# Editing a nanobody against a DUF1667 protein

The target is a bacterial DUF1667 domain-containing protein, or possibly one domain of it.

Target sequence: MTTPTNITCTCCPLGCDLKIDQSGNEFIVTGNKCPRGKKYAIEEMTAPKRVITSTVKVIGGLYPVIPVKTSQPIPKEKIFTIMRILASVEIVAPIHIGAVIMKDIAGTGADIVATKKILTFLSILSKNTSST

Starting nanobody, numbered sequentially like the target: QVQLQESGGGLVQAGGSLRLSCAASGTSSRFLVAGWYRQAPGKEREFVATIYLGGKTNYADSVKGRFTISRDNAKNTVYLQMNSLKPEDTAVYYCAVVLEDEPEYGYWGQGTQVTVSS

The two are predicted to dock like this:
């Protein structure tokens, strides 16, 4: 018999306090007021996933780094692996919102995508060429 | 009105050194990014070095280890120390900046000639 786990359901504004007991290979969920609370609790106990955000180095841009995120939730145990991979990545400006920086990061099926636009330093300078 | 004043160019023997300066006037804003570009006769203007507000620098491969970019925020000035100069470094050198408070606009200097004789 394992110690019960308590979590707060985030499926609706009610914020049910869920109690999760493990009996053998089954999870027994109580405290939910709808079926979504039970489903949420089981998923959290068996396969927790998260969208992560980070930064990646940019070459030739107006800024030296760009914010990125995973295109979908990834397993929590993959987070440190993904962060280590991203620390070594360099990309060349310009970069558009939603640009795919890396596909299928760490075998998760998620892509790394840019969440901001970064223009090249040179392109900003070219807009002011009228000063001859 | 923002203006950039370049100085430090000239004629130098191969293996020599020059220090370029680029000072901004007409603004109290810091440089978000500043850099140097160069253009030899008949060639496109090419990247040399950049320095960001946070101190990060980037260099063209052709100048790594020989050129050093630096900045003095109190003087609103960016510098390019050029060592071990080669005839291939002969060009007009242009300062370029984007100001922290105006990231949608950039400014070019007028250029300073660097000539490296063999």
């Amino acid at each position: 018999m394992t110690t019960p786990t308590n979590i707060t359901c985030t499926c609706c504004p009610l914020g049910c306090d869920l109690k999760i007991d493990q009996s053998g290979n089954e999870f027994i969920v109580t405290g939910n007021k709808c079926p979504r609370g039970k489903k949420y609790a089981i998923e959290e106990m068996t396969a927790p996933k998260r969208v992560i955000t980070s930064t990646v180095k940019v070459i030739g841009g107006l800024y030296p780094v760009i914010p990125v995120k995973t295109s979908q939730p990834i397993p929590k145990e993959k987070i440190f692996t993904i962060m280590r991979i991203l620390a070594s990545v360099e990309i060349v400006a310009p970069i558009h919102i939603g640009a795919v920086i890396m596909k299928d990061i760490a075998g998760t099926g998620a892509d790394i995508v840019a969440t901001k636009k970064i223009l090249t330093f040179l392109s900003i300078l070219s807009k002011n060429t009228s000063s001859t | 009105q923002v203006q950039l004043q370049e100085s430090g160019g000239g004629l130098v023997q191969a293996g020599g050194s020059l220090r370029l300066s680029c000072a901004a006037s007409g603004t109290s804003s810091r440089f978000l990014v500043a850099g140097w570009y160069r253009q030899a006769p008949g060639k496109e203007r090419e990247f040399v070095a950049t320095i960001y507000l946070g101190g990060k620098t980037n260099y063209a491969d052709s100048v790594k280890g020989r050129f050093t970019i630096s900045r003095d925020n109190a003087k609103n000035t960016v510098y390019l120390q050029m060592n071990s100069l080669k005839p291939e470094d002969t060009a007009v050198y242009y300062c370029a900046v984007v100001l922290e408070d105006e990231p949608e606009y950039g400014y070019w200097g007028q250029g300073t000639q660097v000539t490296v004789s063999s």

Every structure and binding effect here, however plausible, is computed and not measured.

## Contacts from the three CDRs

Per the model, the first candidate, V33I + Y52H + G106R, probably lowers affinity sharply. In the starting design, V33 in CDR1 rests against the target's F121. Y52 in CDR2 lies along the target's L62, Y63 and P64 and hydrogen-bonds to the G61 backbone, while the backbone of G106 in CDR3 bonds to the target's N128. The candidate cannot be placed reliably, and no single edit can take the blame.

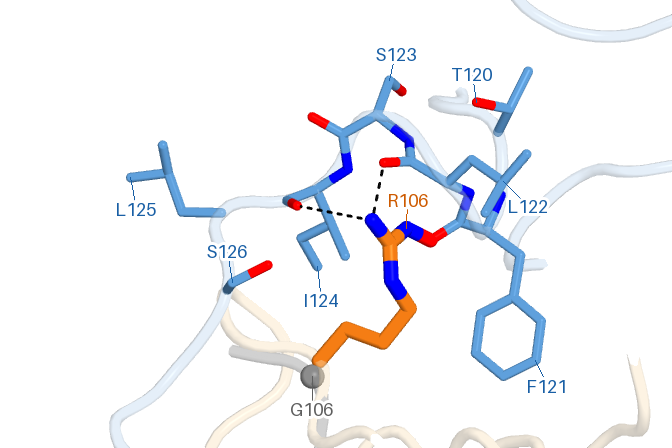
G106R near the target's T120 to S126, with the old side chain gray, the new one orange and target residues blue. The close-ups each come from a single predicted structure, whose polar contacts are dashed; the text follows the consensus of the predictions, so the two can differ.

Taken on its own, V33W appears to disfavor binding strongly in the prediction. Valine's contact with the target's F121 gives way to an uncertain docking. Tryptophan is also hydrophobic, so its bulk is the likelier problem.

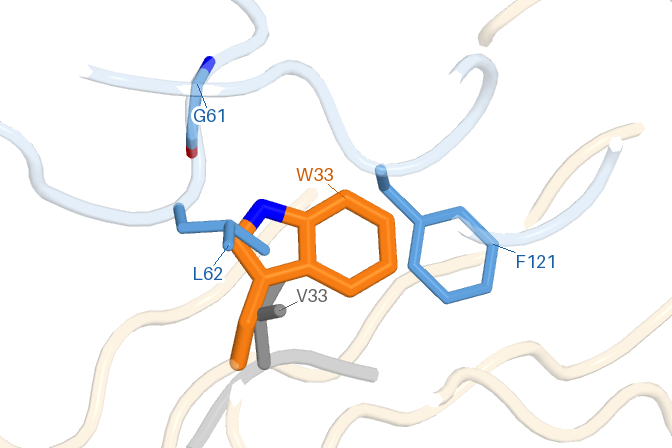
V33W with the target's G61, L62 and F121.

Once G106A is introduced, the nanobody becomes a much tighter predicted binder, and this candidate is the new incumbent. Glycine's hydrogen bond to the target's N128 is replaced by backbone-to-backbone bonds with L125 and K127, and alanine nestles against I124. Its methyl group may both fill a small hydrophobic space and steady a flexible backbone.

The whole pose shifts too. The binder's F47 now meets the target's I59 and G60, and the binder's N58 also reaches I59. In exchange, the binder's L32, T50 and A96 let go of the target's Y63, F121 and L125, respectively.

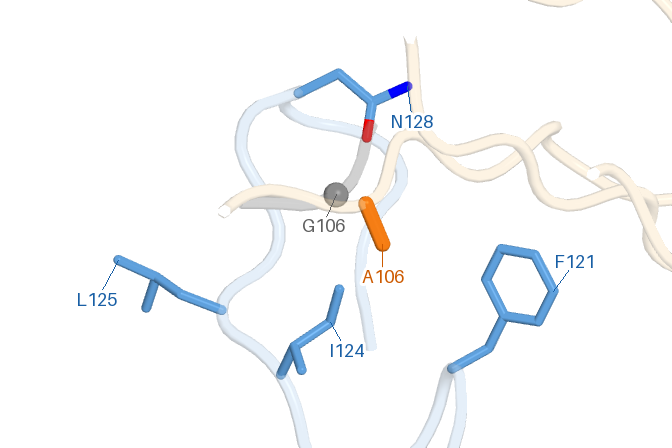
G106A with the target's F121, I124, L125 and N128.

## CDR2 and the target's G61–P64 loop

With Y52N, the nanobody is expected to bind far more loosely than the incumbent. Tyrosine covers the target's loop and bonds to its G61 backbone, whereas the asparagine variant finds no dependable position. Asparagine can form hydrogen bonds, but probably lacks the reach and broad surface needed here.

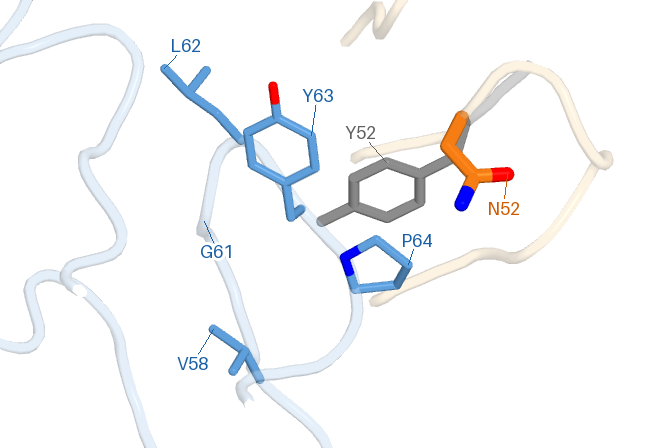
Y52N laid onto the earlier design's pose, with the target's V58 and G61 to P64.

Y52V is a large predicted loss for binding, and it too leaves the docking unresolved. Valine offers hydrophobic character, but a short branched side chain is unlikely to span the target's L62, Y63 and P64, and it has no group to bond with G61.

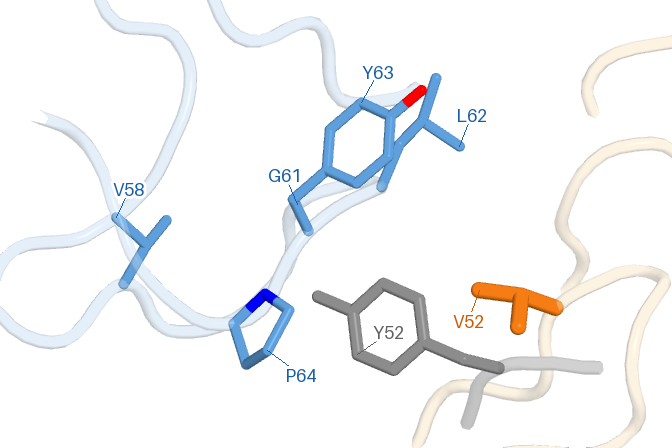
Y52V with the target's V58 and G61 to P64.

According to the model, Y52R probably lowers affinity a great deal, again without a trustworthy complex. Arginine has length and hydrogen-bond donors, but it is flexible and charged. Together, these substitutions suggest that the largely nonpolar target loop prefers tyrosine's rigid, flat ring.

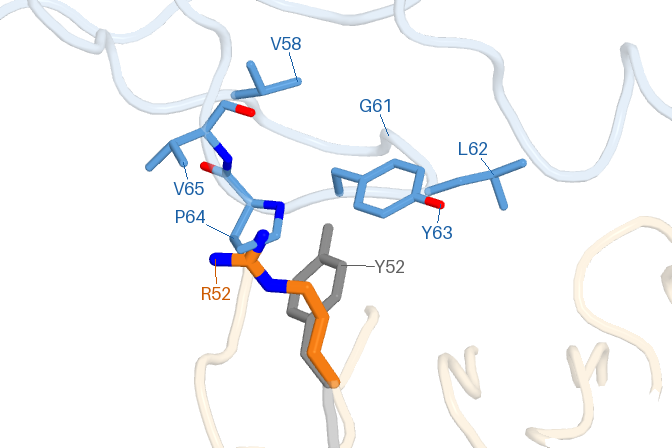
Y52R laid onto the earlier design's pose, with the target's V58 and G61 to V65.

## CDR3, CDR1 and the target's F121–N128 stretch

Taken together, S28T + Y105A + A106G appear to disfavor predicted binding strongly. Position 28 in CDR1 makes no lasting target contact as either residue. Y105 in CDR3 had leaned on the target's L125 and K127, while alanine only grazes I124 and N128. Glycine at 106 gives up alanine's contacts and returns to its N128 hydrogen bond.

The pose shifts back as well, restoring the old contacts of the binder's L32, T50 and A96 and pulling its F47 and N58 off the target's I59. This mirrors G106A and points to position 106, although losing the tyrosine may contribute.

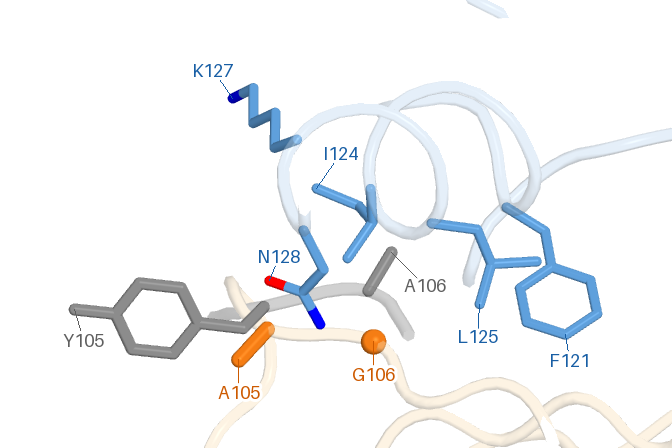
A106G + Y105A with the target's F121, I124, L125, K127 and N128.

Once A34F + G35D + Y105F go in, the nanobody becomes a far weaker binder in the model, with no reliable placement. In the incumbent, A34 and G35 in CDR1 only brush the target's F121. A large ring or a negative charge may be hard to accommodate there, and Y105F looks milder, but the three effects cannot be separated.

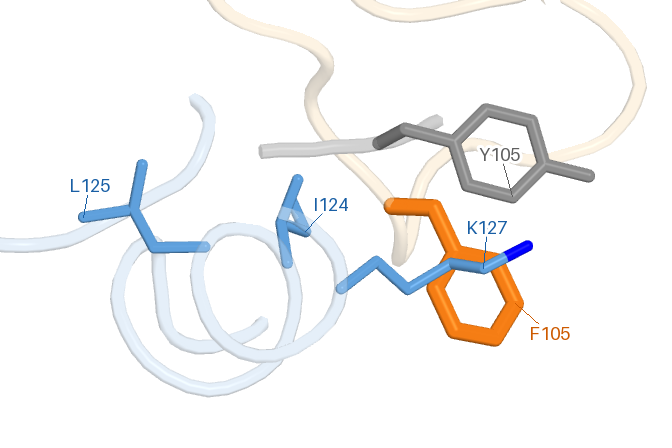
Y105F with the target's I124, L125 and K127.

With A106Q, predicted binding is much looser than the incumbent's. Alanine sits against the target's I124 with its backbone bonded to L125 and K127, while the glutamine variant has no clear docking. The site seems to have room for a methyl group but not for a long polar side chain.

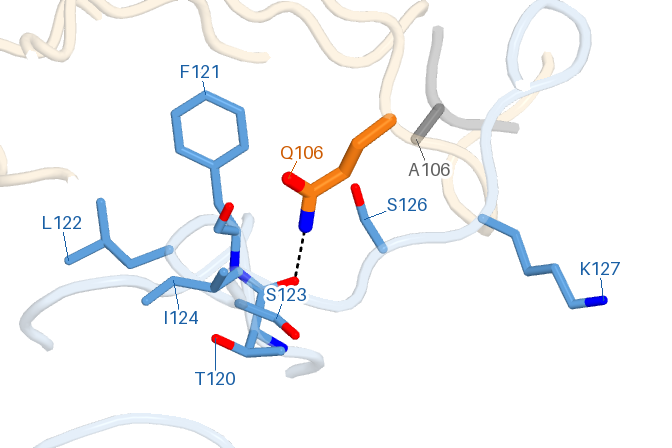
A106Q with the target's T120 to I124, S126 and K127.

L32F + P103E + Y105E is a predicted gain for binding, and becomes the incumbent. In CDR1, L32 had no steady contact, whereas phenylalanine reaches the target's Y63. In CDR3, E105 gives up tyrosine's contact with the target's L125 but stays against K127 and forms a salt bridge with it. Position 103 has no persistent contact before or after, and the binder's A106 now also touches the target's F121.

Pairing a ring with a ring and an acid with a lysine both make chemical sense, though neither edit is tested alone.

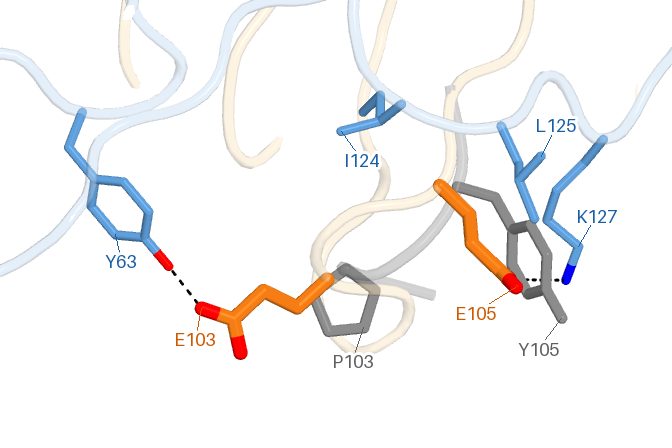
Y105E + P103E with the target's Y63, I124, L125 and K127.

## Around the target's F121

Per the model, G35L probably weakens affinity severely. Glycine only skims the target's F121, and with leucine the complex becomes uncertain. A faint contact need not mean spare room: a side chain here may crowd F121 or the nanobody's own residues.

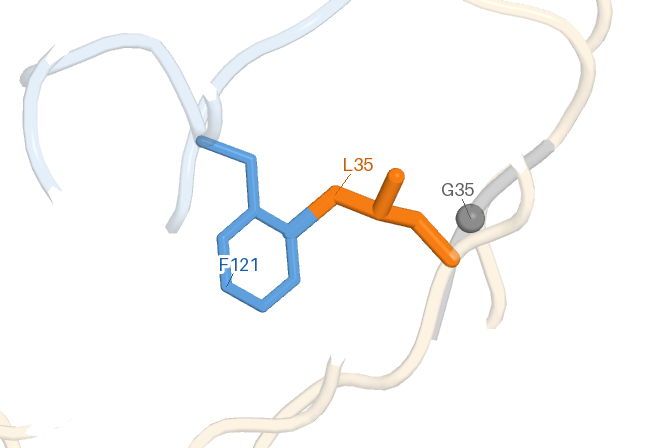
G35L with the target's F121.

On its own, V33F appears strongly unfavorable for predicted binding. Valine still sits against the target's F121 in the incumbent, but the phenylalanine variant cannot be docked convincingly. Stacking two rings sounds attractive, yet the space probably suits only something compact.

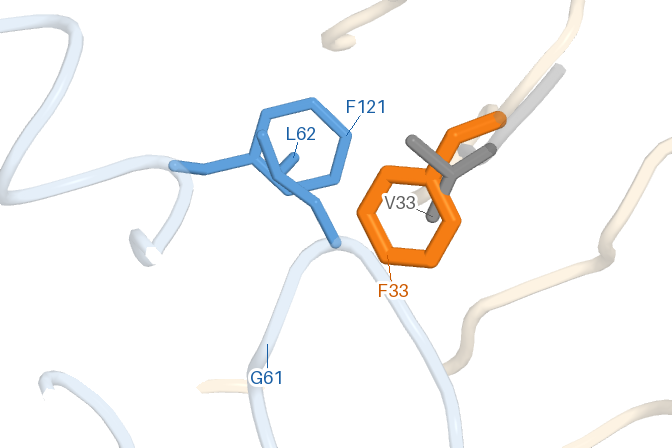
V33F with the target's G61, L62 and F121.

Once A96W is introduced, the design becomes a much weaker predicted binder. A96, at the base of CDR3, touches the target's F121 in the incumbent, and tryptophan leaves no well-defined complex. The large indole plausibly takes up space that F121 needs.

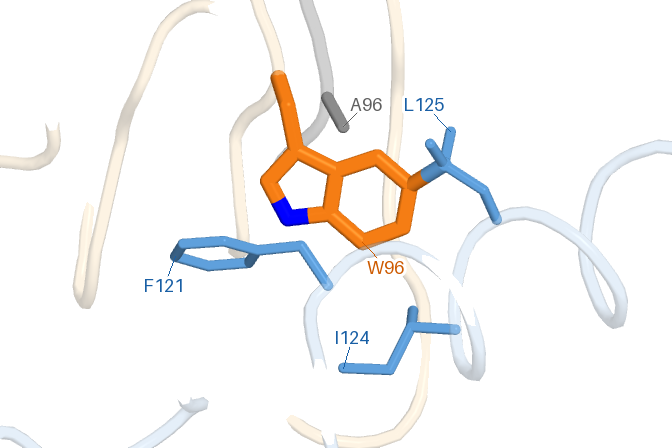
A96W with the target's F121, I124 and L125.

V33W, now made on the current incumbent, is again expected to bind far more loosely. Valine's contact with the target's F121 once more gives way to an unreliable docking, so the edits adopted since apparently create no room for tryptophan.

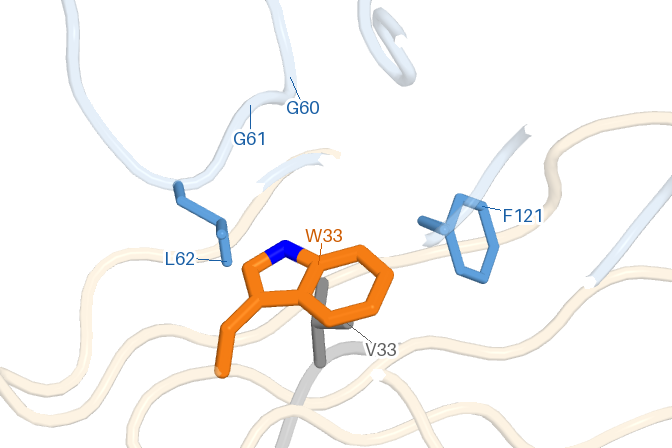
V33W with the target's G60, G61, L62 and F121.

A96L is a large loss for modelled binding. Leucine still touches the target's F121, but other contacts disappear: the binder's R45 leaves the target's L122, its A106 leaves F121, and its N58 loses a hydrogen bond to the G60 backbone. The extra bulk may prop the surfaces apart, consistent with the tryptophan result.

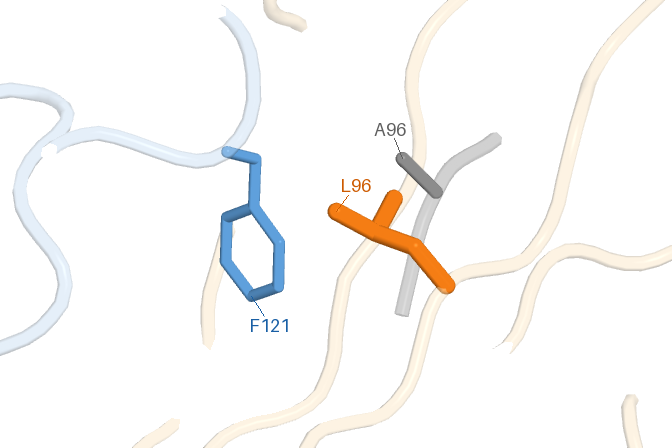
A96L with the target's F121.

## The rim around the target's Y63 and P64

Per the model, F32L + Y52F + K56E probably lowers affinity. Leucine at 32 loses touch with the target's Y63. F52 still covers the target's L62, Y63 and P64, but without the hydroxyl it loses the hydrogen bond and contact with G61. E56 in CDR2 rests on the target's P64 as lysine did, and the binder's N58 loses its bond to the G60 backbone.

The retained ring may explain why the drop is smaller than with the other position 52 variants, though the cost cannot be assigned to one edit.

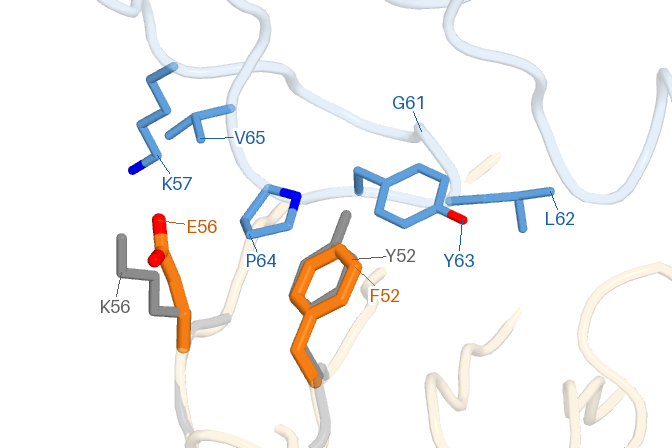
Y52F + K56E with the target's K57 and G61 to V65.

## The interface as a whole

The best design overall carries L32F + P103E + Y105E + G106A. It is predicted to bind far better than the starting nanobody, and its interface is modelled with confidence.

Final sequence: QVQLQESGGGLVQAGGSLRLSCAASGTSSRFFVAGWYRQAPGKEREFVATIYLGGKTNYADSVKGRFTISRDNAKNTVYLQMNSLKPEDTAVYYCAVVLEDEEEEAYWGQGTQVTVSS

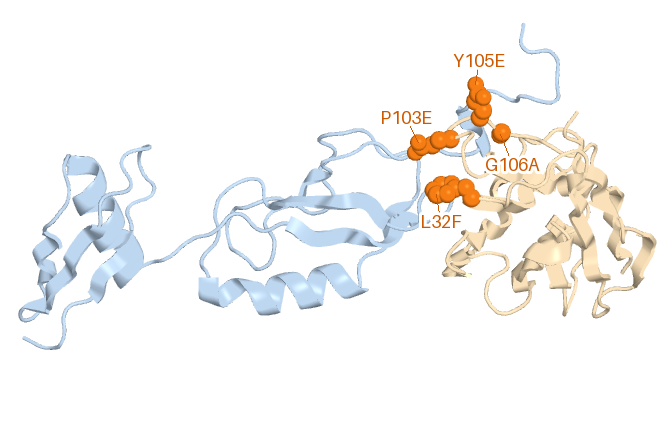
The final complex, with the target pale blue, the binder pale orange and side chains that differ from the start as orange spheres.

The predictions favor a close hydrophobic fit around the target's F121 and L122. Small binder residues V33, A96 and V98 surround F121, framework residues Y37 and W108 touch both, and R45 meets L122. At binder position 106 they favor alanine, which contacts the target's F121 and I124 while its backbone bonds to L125 and K127.

Along the target's G61–P64 loop, they favor tyrosine at 52, offering both a ring and a hydrogen bond. The binder's F47 and N58 hold the neighboring I59 and G60. With less certainty, they favor phenylalanine at 32 against the target's Y63 and complementary charges nearby: the binder's E102 and E105 with the target's K127, and the binder's K64 with the target's E90.

They disfavor added bulk at binder positions 33, 35 and 96, glycine or a long side chain at 106, and the loss of the aromatic ring at 52.